Researcher: What surface does this nanobody cover on its target, a GNAT superfamily N-acetyltransferase from Deinococcales?

Target: MTLLRRASPSDAGLIADLIRRAWAGTVAPESGGHRMTAAKILSRMQRGGGGLILEVAGEPAGSLHWSALEDDPQVWEVMGVGVLPAYRGRDLSARLLGAVEEAARAAGVRELRLAVRRDSTTARLVALYERGGYGLAPQLSYSHANPLTEPPVVLHKPLSQQVKL

Starting nanobody: QVQLQESGGGLVQAGGSLRLSCAASGRTFSLDRMGWFRQAPGKEREFVAAIRLSDGSTNYADSVKGRFTISRDNAKNTVYLQMNSLKPEDTAVYYCAAASDASIDEDDIYWGQGTQVTVSS

This is the structural model for those sequences.
Amino acid sequence: MTLLRRASPSDAGLIADLIRRAWAGTVAPESGGHRMTAAKILSRMQRGGGGLILEVAGEPAGSLHWSALEDDPQVWEVMGVGVLPAYRGRDLSARLLGAVEEAARAAGVRELRLAVRRDSTTARLVALYERGGYGLAPQLSYSHANPLTEPPVVLHKPLSQQVKL
Amino acid sequence: QVQLQESGGGLVQAGGSLRLSCAASGRTFSLDRMGWFRQAPGKEREFVAAIRLSDGSTNYADSVKGRFTISRDNAKNTVYLQMNSLKPEDTAVYYCAAASDASIDEDDIYWGQGTQVTVSS
């Protein structure tokens, strides 16, 4: 049984753990797990943001979180989209992305944005998000970009698009 | 985990030179970017220079181009910042920074403790 729920502030540690664990299959935990912490997640969620947790049979399987842009609160930056390796291949990322879109529409948000790293996975991730209705936005920048690395690829999804019945 | 240790800061007269060093230790396998930031009193931390460890390519802030040079010694996991023609406005705490090639978020940067550079007029 798959359950999607809105994260509370007390879930910040769980979300940070899910992000680190979703990364674990590519680099050693201490070198490549990124130093995501509950405090960083909480701070992002409290800036006009939130989080979603996906559970499979009562077990946390994936998450995402978001913040509103400081200078444009009707735009959300979605971050930390991930599903644990054991649960991949079941379209669960698409369910997470659909749920944040529903939350954004209910909140009057007009645009979602996300950023993809520039490496060998870029094309696969771009294709994944394009299937979800995101488009490349080379004129945009990620508000928290790491200045030591190449700027990430930004994609966006306008939410004012007409929905057919 | 990664530890970064800066050295080489100090007091120098305007027009002088200093060379900063940053040694990385610990689990350094995934690091591909190293660089320097600085923070003057009452100002935000700002980017100074970066180098990609895999191919040696460099990037500099406009305010230091032509005066500062970043270089690397991959065998020692160390980067250097050669600072020439120093000006009083270069006075700041200089921080070494490192990240992997997968790190797109500024929060994923490893930071050193900082070393003071003071340029007197």

Modeller: Mostly loops, including target H144 to P152, beside a helix bearing K40 and R44. Numbering is sequential along each chain, not by an antibody scheme. All structures and binding changes here are computed predictions, not observations.

Researcher: Binder R33 in CDR1 contacts target L148 and T149 and salt-bridges E150, while I104 in CDR3 lies against target A115, R117 and P152. Does R33A/I104V undermine the starting design?

Modeller: Yes, it undermines predicted binding, and no reliable pose emerges. Both side chains shrink, so lost charge pairing or lost packing could be responsible.

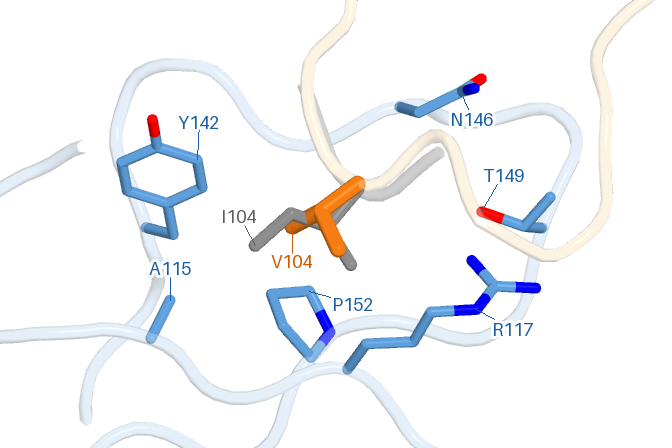
Binder I104V near target A115, R117 and P152, with the old side chain gray, the new one orange and target residues blue. In every panel, a dashed line is a polar contact in that particular model; only those that persist from model to model count as bonds in the text.

Researcher: In CDR3, D107 rests on target K40 and D108 grazes target R35. What would you expect D107W/D108T to do to binding?

Modeller: Probably weaken it greatly. The new contacts are uncertain, but removing acids beside basic target residues plausibly sacrifices attraction.

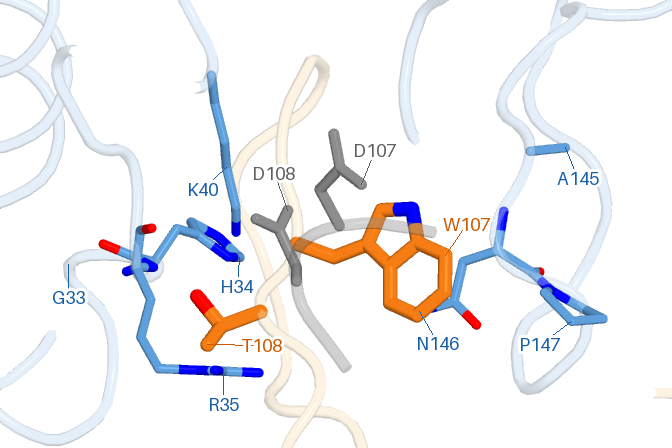
Binder D107W/D108T laid onto the earlier pose, near target R35 and K40.

Researcher: Binder A99 brushes target N146 and L148, and S103 hydrogen-bonds through its backbone to target N146 and T149. Tell me plainly whether A99G/S103K helps or harms.

Modeller: It harms predicted binding badly, leaving the placement unresolved. Glycine may loosen CDR3, or lysine may crowd the target loop.

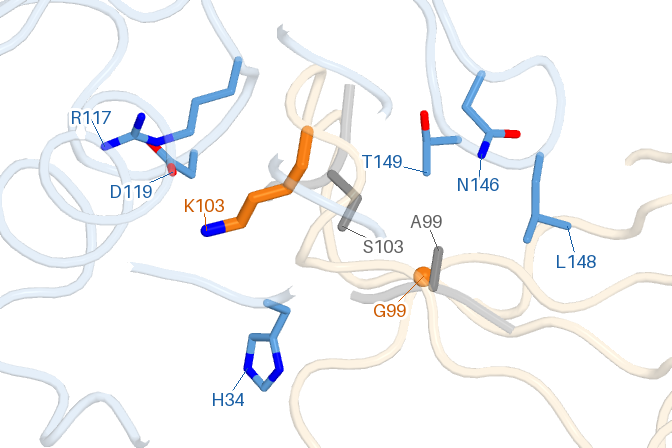
Binder A99G/S103K near target N146, L148 and T149.

Researcher: Binder D101 has no steady partner, while I104 adds to its packing a backbone hydrogen bond with target N146. Does the nanobody bind better with D101Y/I104Y?

Modeller: Yes, better by prediction, and this candidate becomes the incumbent, the base for further mutations. Binder Y101 meets target D119. Y104 keeps the isoleucine's contacts, reaches target V116 and Y142, and hydrogen-bonds to the A115 backbone. A ring with a polar tip probably fills this site more fully, though either mutation could contribute.

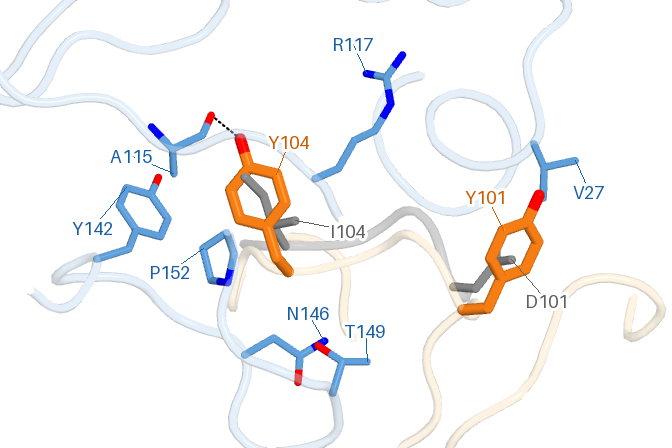
Binder D101Y/I104Y with target A115, R117, Y142 and P152.

Researcher: Binder Y104 now occupies that site, and I109 sits against target N146 and L148. Does Y104M/I109L undermine what the incumbent does well?

Modeller: Yes, modelled binding falls. Both replacements keep their packing partners, but methionine cannot make the hydrogen bond to target A115. That loss, or leucine's different shape, may outweigh new CDR1 contacts with target A28 and E30.

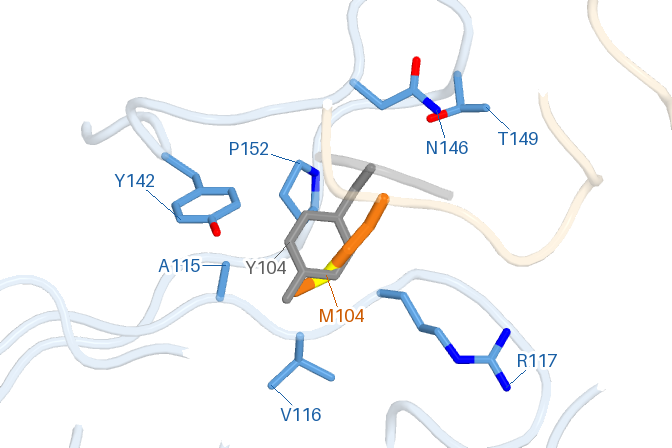
Binder Y104M among target A115, V116, R117 and Y142.

Researcher: Binder S30 has no lasting contact, whereas R33 pairs with target E150. What should S30D/R33L do to binding strength?

Modeller: Probably weaken it. There is no dependable pose, but leucine cannot form that salt bridge, which may explain the decline.

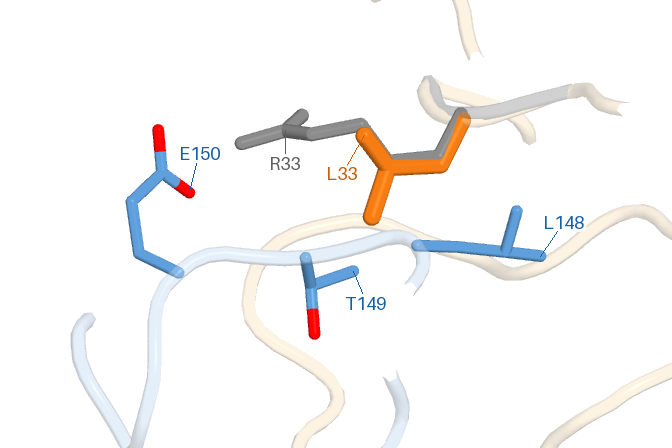
Binder R33L laid onto the earlier pose, beside target L148, T149 and E150.

Researcher: Binder Y101 touches target D119, and I109 touches target N146 and L148. Does Y101R/I109Y help or harm?

Modeller: It harms severely, the prediction says, and gives no trustworthy geometry. Arginine might seem suited to a nearby aspartate, but perhaps the ring at 101 fits better, or tyrosine is too bulky at 109.

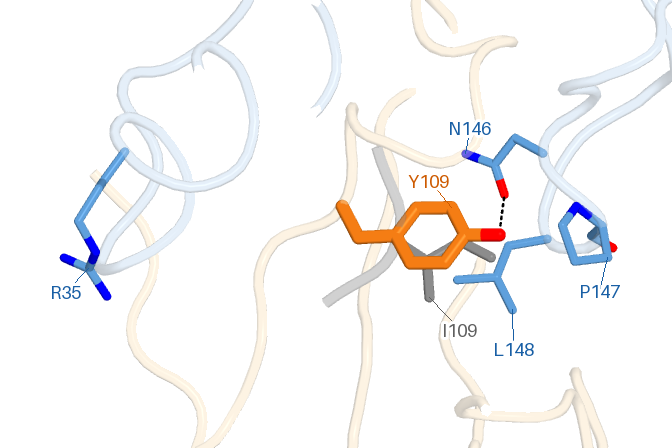
Binder I109Y near target R35, N146, P147 and L148.

Researcher: Binder A98 just reaches target L148, and D107 now salt-bridges target K40 and R44. Is binding better with A98Y/D107E?

Modeller: Yes, computed binding improves, and both mutations carry forward. Y98 still only skims target L148. E107 keeps the bridge to target K40, gives up R44 and lies against M36, so extra reach with the same charge may help. Elsewhere, binder F29 and D32 gain contact with target S31, while R52 loses its bridge to target E150. Neither mutation can take sole credit.

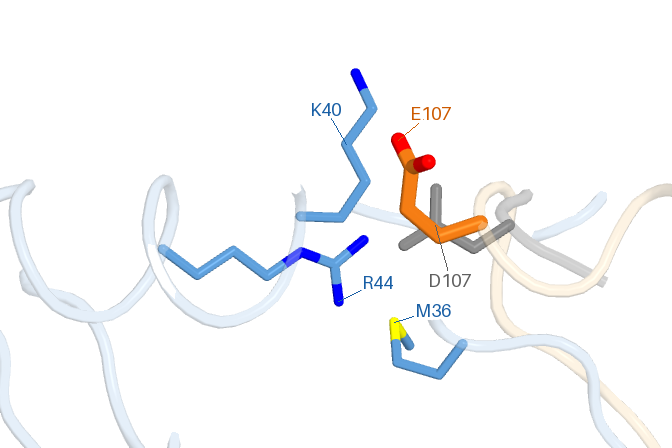
Binder D107E beside target M36, K40 and R44.

Researcher: Binder D105 salt-bridges target R44, hydrogen-bonds to Y142 and touches M36. Binder Y110 leans on target R35. Does D105T/Y110K undermine the incumbent?

Modeller: Yes, heavily in the prediction, with no clear bound arrangement. Removing an acid near one arginine and adding a positive charge near another probably both suit this surface poorly.

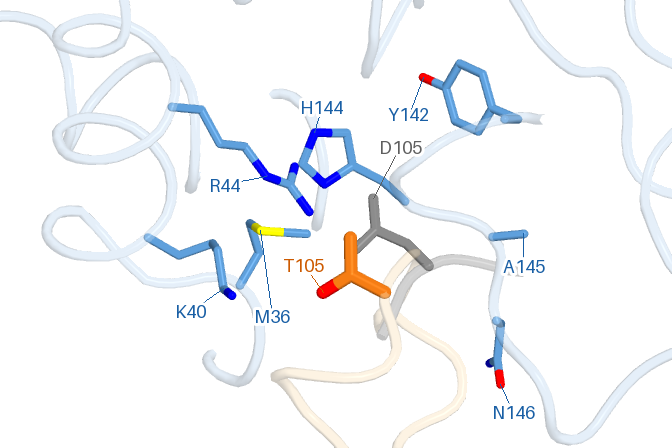
Binder D105T near target M36, R44 and Y142.

Researcher: Take binder D105 alone, with its links to target R44 and Y142. What would you expect from D105N?

Modeller: Probably much weaker binding. The contacts cannot be assigned, but asparagine keeps roughly the same size and can still hydrogen-bond, so this single mutation points to the negative charge as important.

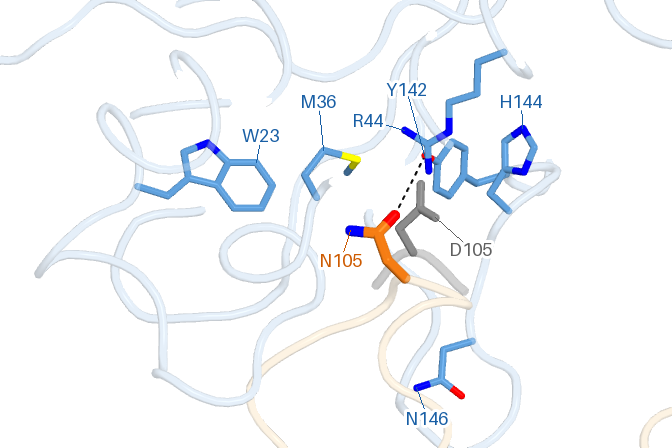
Binder D105N with target W23, R44 and Y142.

Researcher: In this incumbent, Y101 lies against target A28 and S31, and Y104 still bonds to target A115. Plainly, does Y101T/Y104T help or harm?

Modeller: It harms expected binding greatly. No convincing pose results, though threonine is presumably too short to replace the packing of these rings.

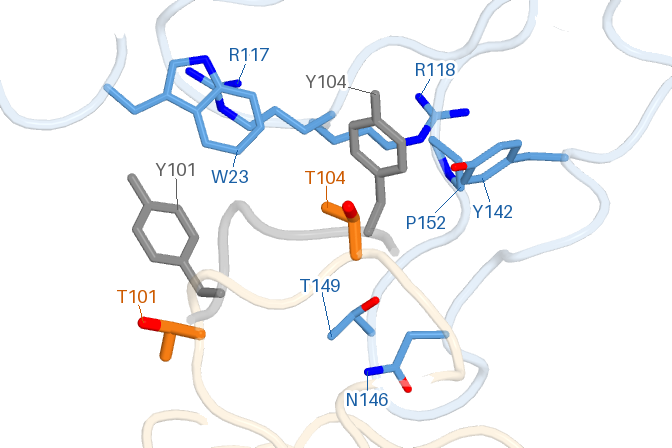
Binder Y101T/Y104T near target R117, Y142 and P152.

Researcher: Binder I109 contacts target N146 and L148, and its backbone hydrogen-bonds to target R35. Does the nanobody bind better with I109P?

Modeller: No, far worse as modelled, and its position becomes uncertain. Proline lacks an amide hydrogen and restricts the backbone, so it may break that bond or distort CDR3.

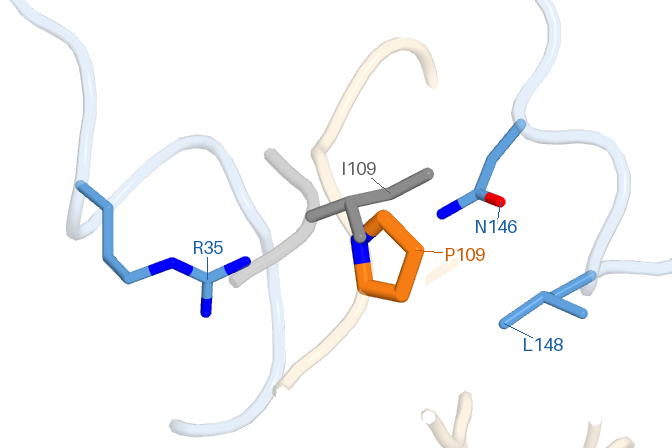
Binder I109P beside target R35, N146 and L148.

Researcher: Binder R33 currently touches only target L148, while Y104 spans target A115 to R117, Y142 and P152. Does R33K/Y104A undermine that fit?

Modeller: Yes, predicted binding drops sharply, without a pose worth interpreting. Lysine preserves the charge, so I suspect the missing ring, although this candidate cannot separate the mutations.

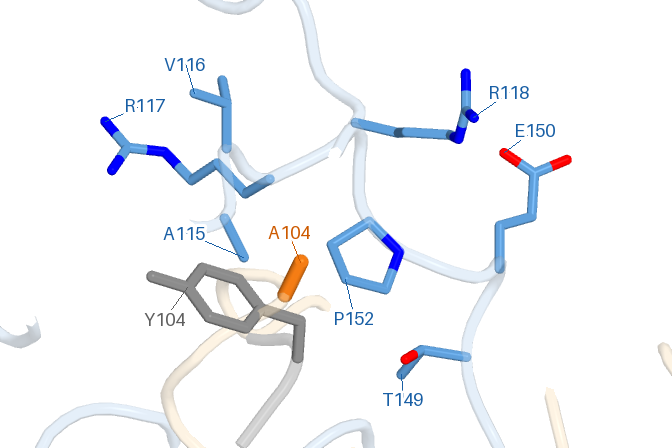
Binder Y104A near target A115, V116, R117 and P152.

Researcher: Binder S100 in CDR3 hydrogen-bonds to target S31 and touches G32. What, if anything, should S100R do to binding?

Modeller: Probably strengthen it, and this candidate becomes the incumbent. R100 lies against target S31 without the hydrogen bond. Binder R33 and R52 regain salt bridges to target E150, while F29 and D32 lose contacts around target S31. The local contacts do not explain the gain, so arginine may act by shifting how the nanobody sits.

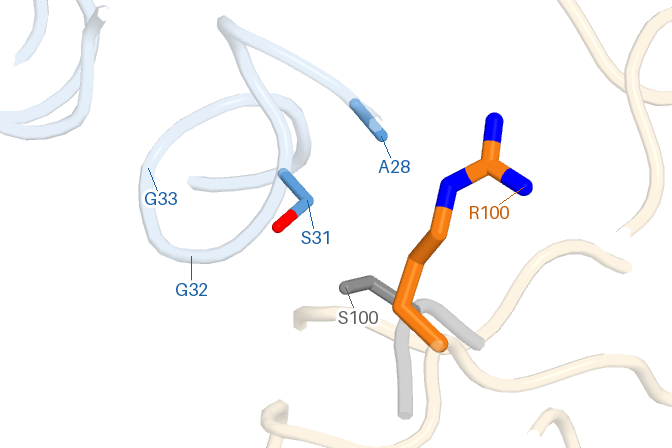
Binder S100R beside target A28, S31 and G32.

Researcher: Binder A50 in CDR2 rests on target L148, and E107 engages target M36 and K40. Tell me whether A50S/E107D helps or harms.

Modeller: It harms computed binding. S50 scarcely reaches target L148, and D107 still touches target K40 but loses the salt bridge and the M36 contact. The shorter acid may reach less well, or polar serine may suit a leucine neighbor poorly.

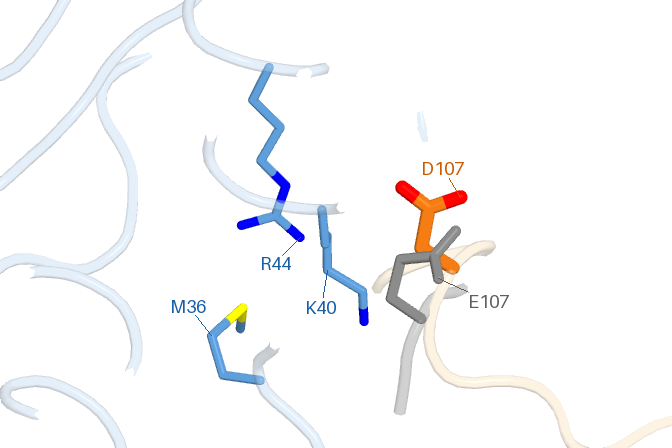
Binder E107D near target M36, K40 and R44.

Researcher: Binder R27 in CDR1 grazes target P29, and Y104 remains against target A115, R117, Y142 and P152. Is binding better with R27V/Y104N?

Modeller: No, it is predicted to be far worse. V27 has no stable contact. N104 keeps the backbone bond with target N146, but packs only against R117 and loses the A115 hydrogen bond. Binder R33 also loses its bridge to target E150. An underfilled site at 104 seems the likelier cause, though it is not isolated.

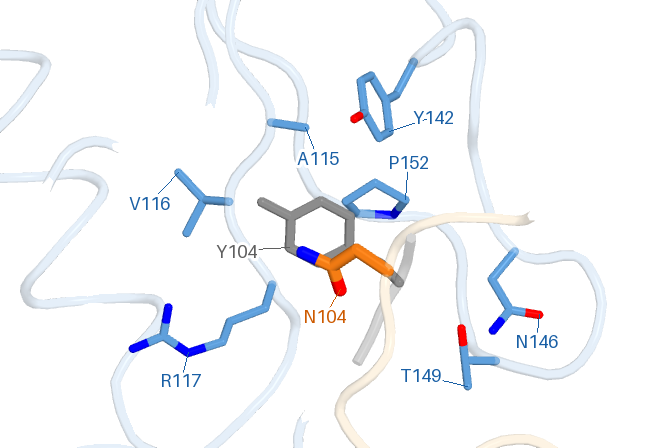
Binder Y104N among target A115, R117, Y142 and N146.

Researcher: Which design comes out best overall?

Modeller: The one carrying A98Y/S100R/D101Y/I104Y/D107E. It is predicted to bind far better than the start, with moderate confidence in the interface.

Final nanobody: QVQLQESGGGLVQAGGSLRLSCAASGRTFSLDRMGWFRQAPGKEREFVAAIRLSDGSTNYADSVKGRFTISRDNAKNTVYLQMNSLKPEDTAVYYCAYARYASYDEEDIYWGQGTQVTVSS

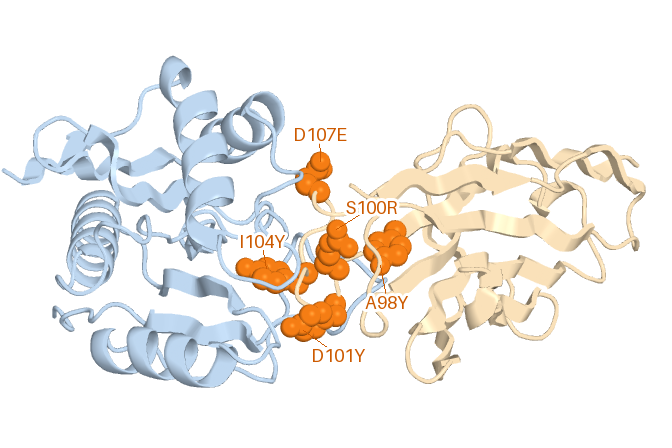
The whole final complex, with the target pale blue, the binder pale orange and side chains that differ from the start as orange spheres.

Researcher: So what does this target want from a binder?

Modeller: The predictions favor an interface carried by CDR3. At binder 104 they favor tyrosine, which packs among target R117, Y142 and P152 and hydrogen-bonds to the A115 backbone. They favor acids facing the basic helix: aspartate at 105 for target R44 and, less certainly, glutamate at 107 for target K40 and M36. Arginine is preferred to serine at 100.

Around that core, the favored design sets binder F37, A50 and I109 against target L148, R33 and R52 against target E150, and Y110 against target R35, though their separate contributions are untested. The clearest things to avoid are neutralizing 105 and putting proline at 109. Paired mutations also argue against shrinking 104, replacing R33 or stripping the acids from 107 and 108.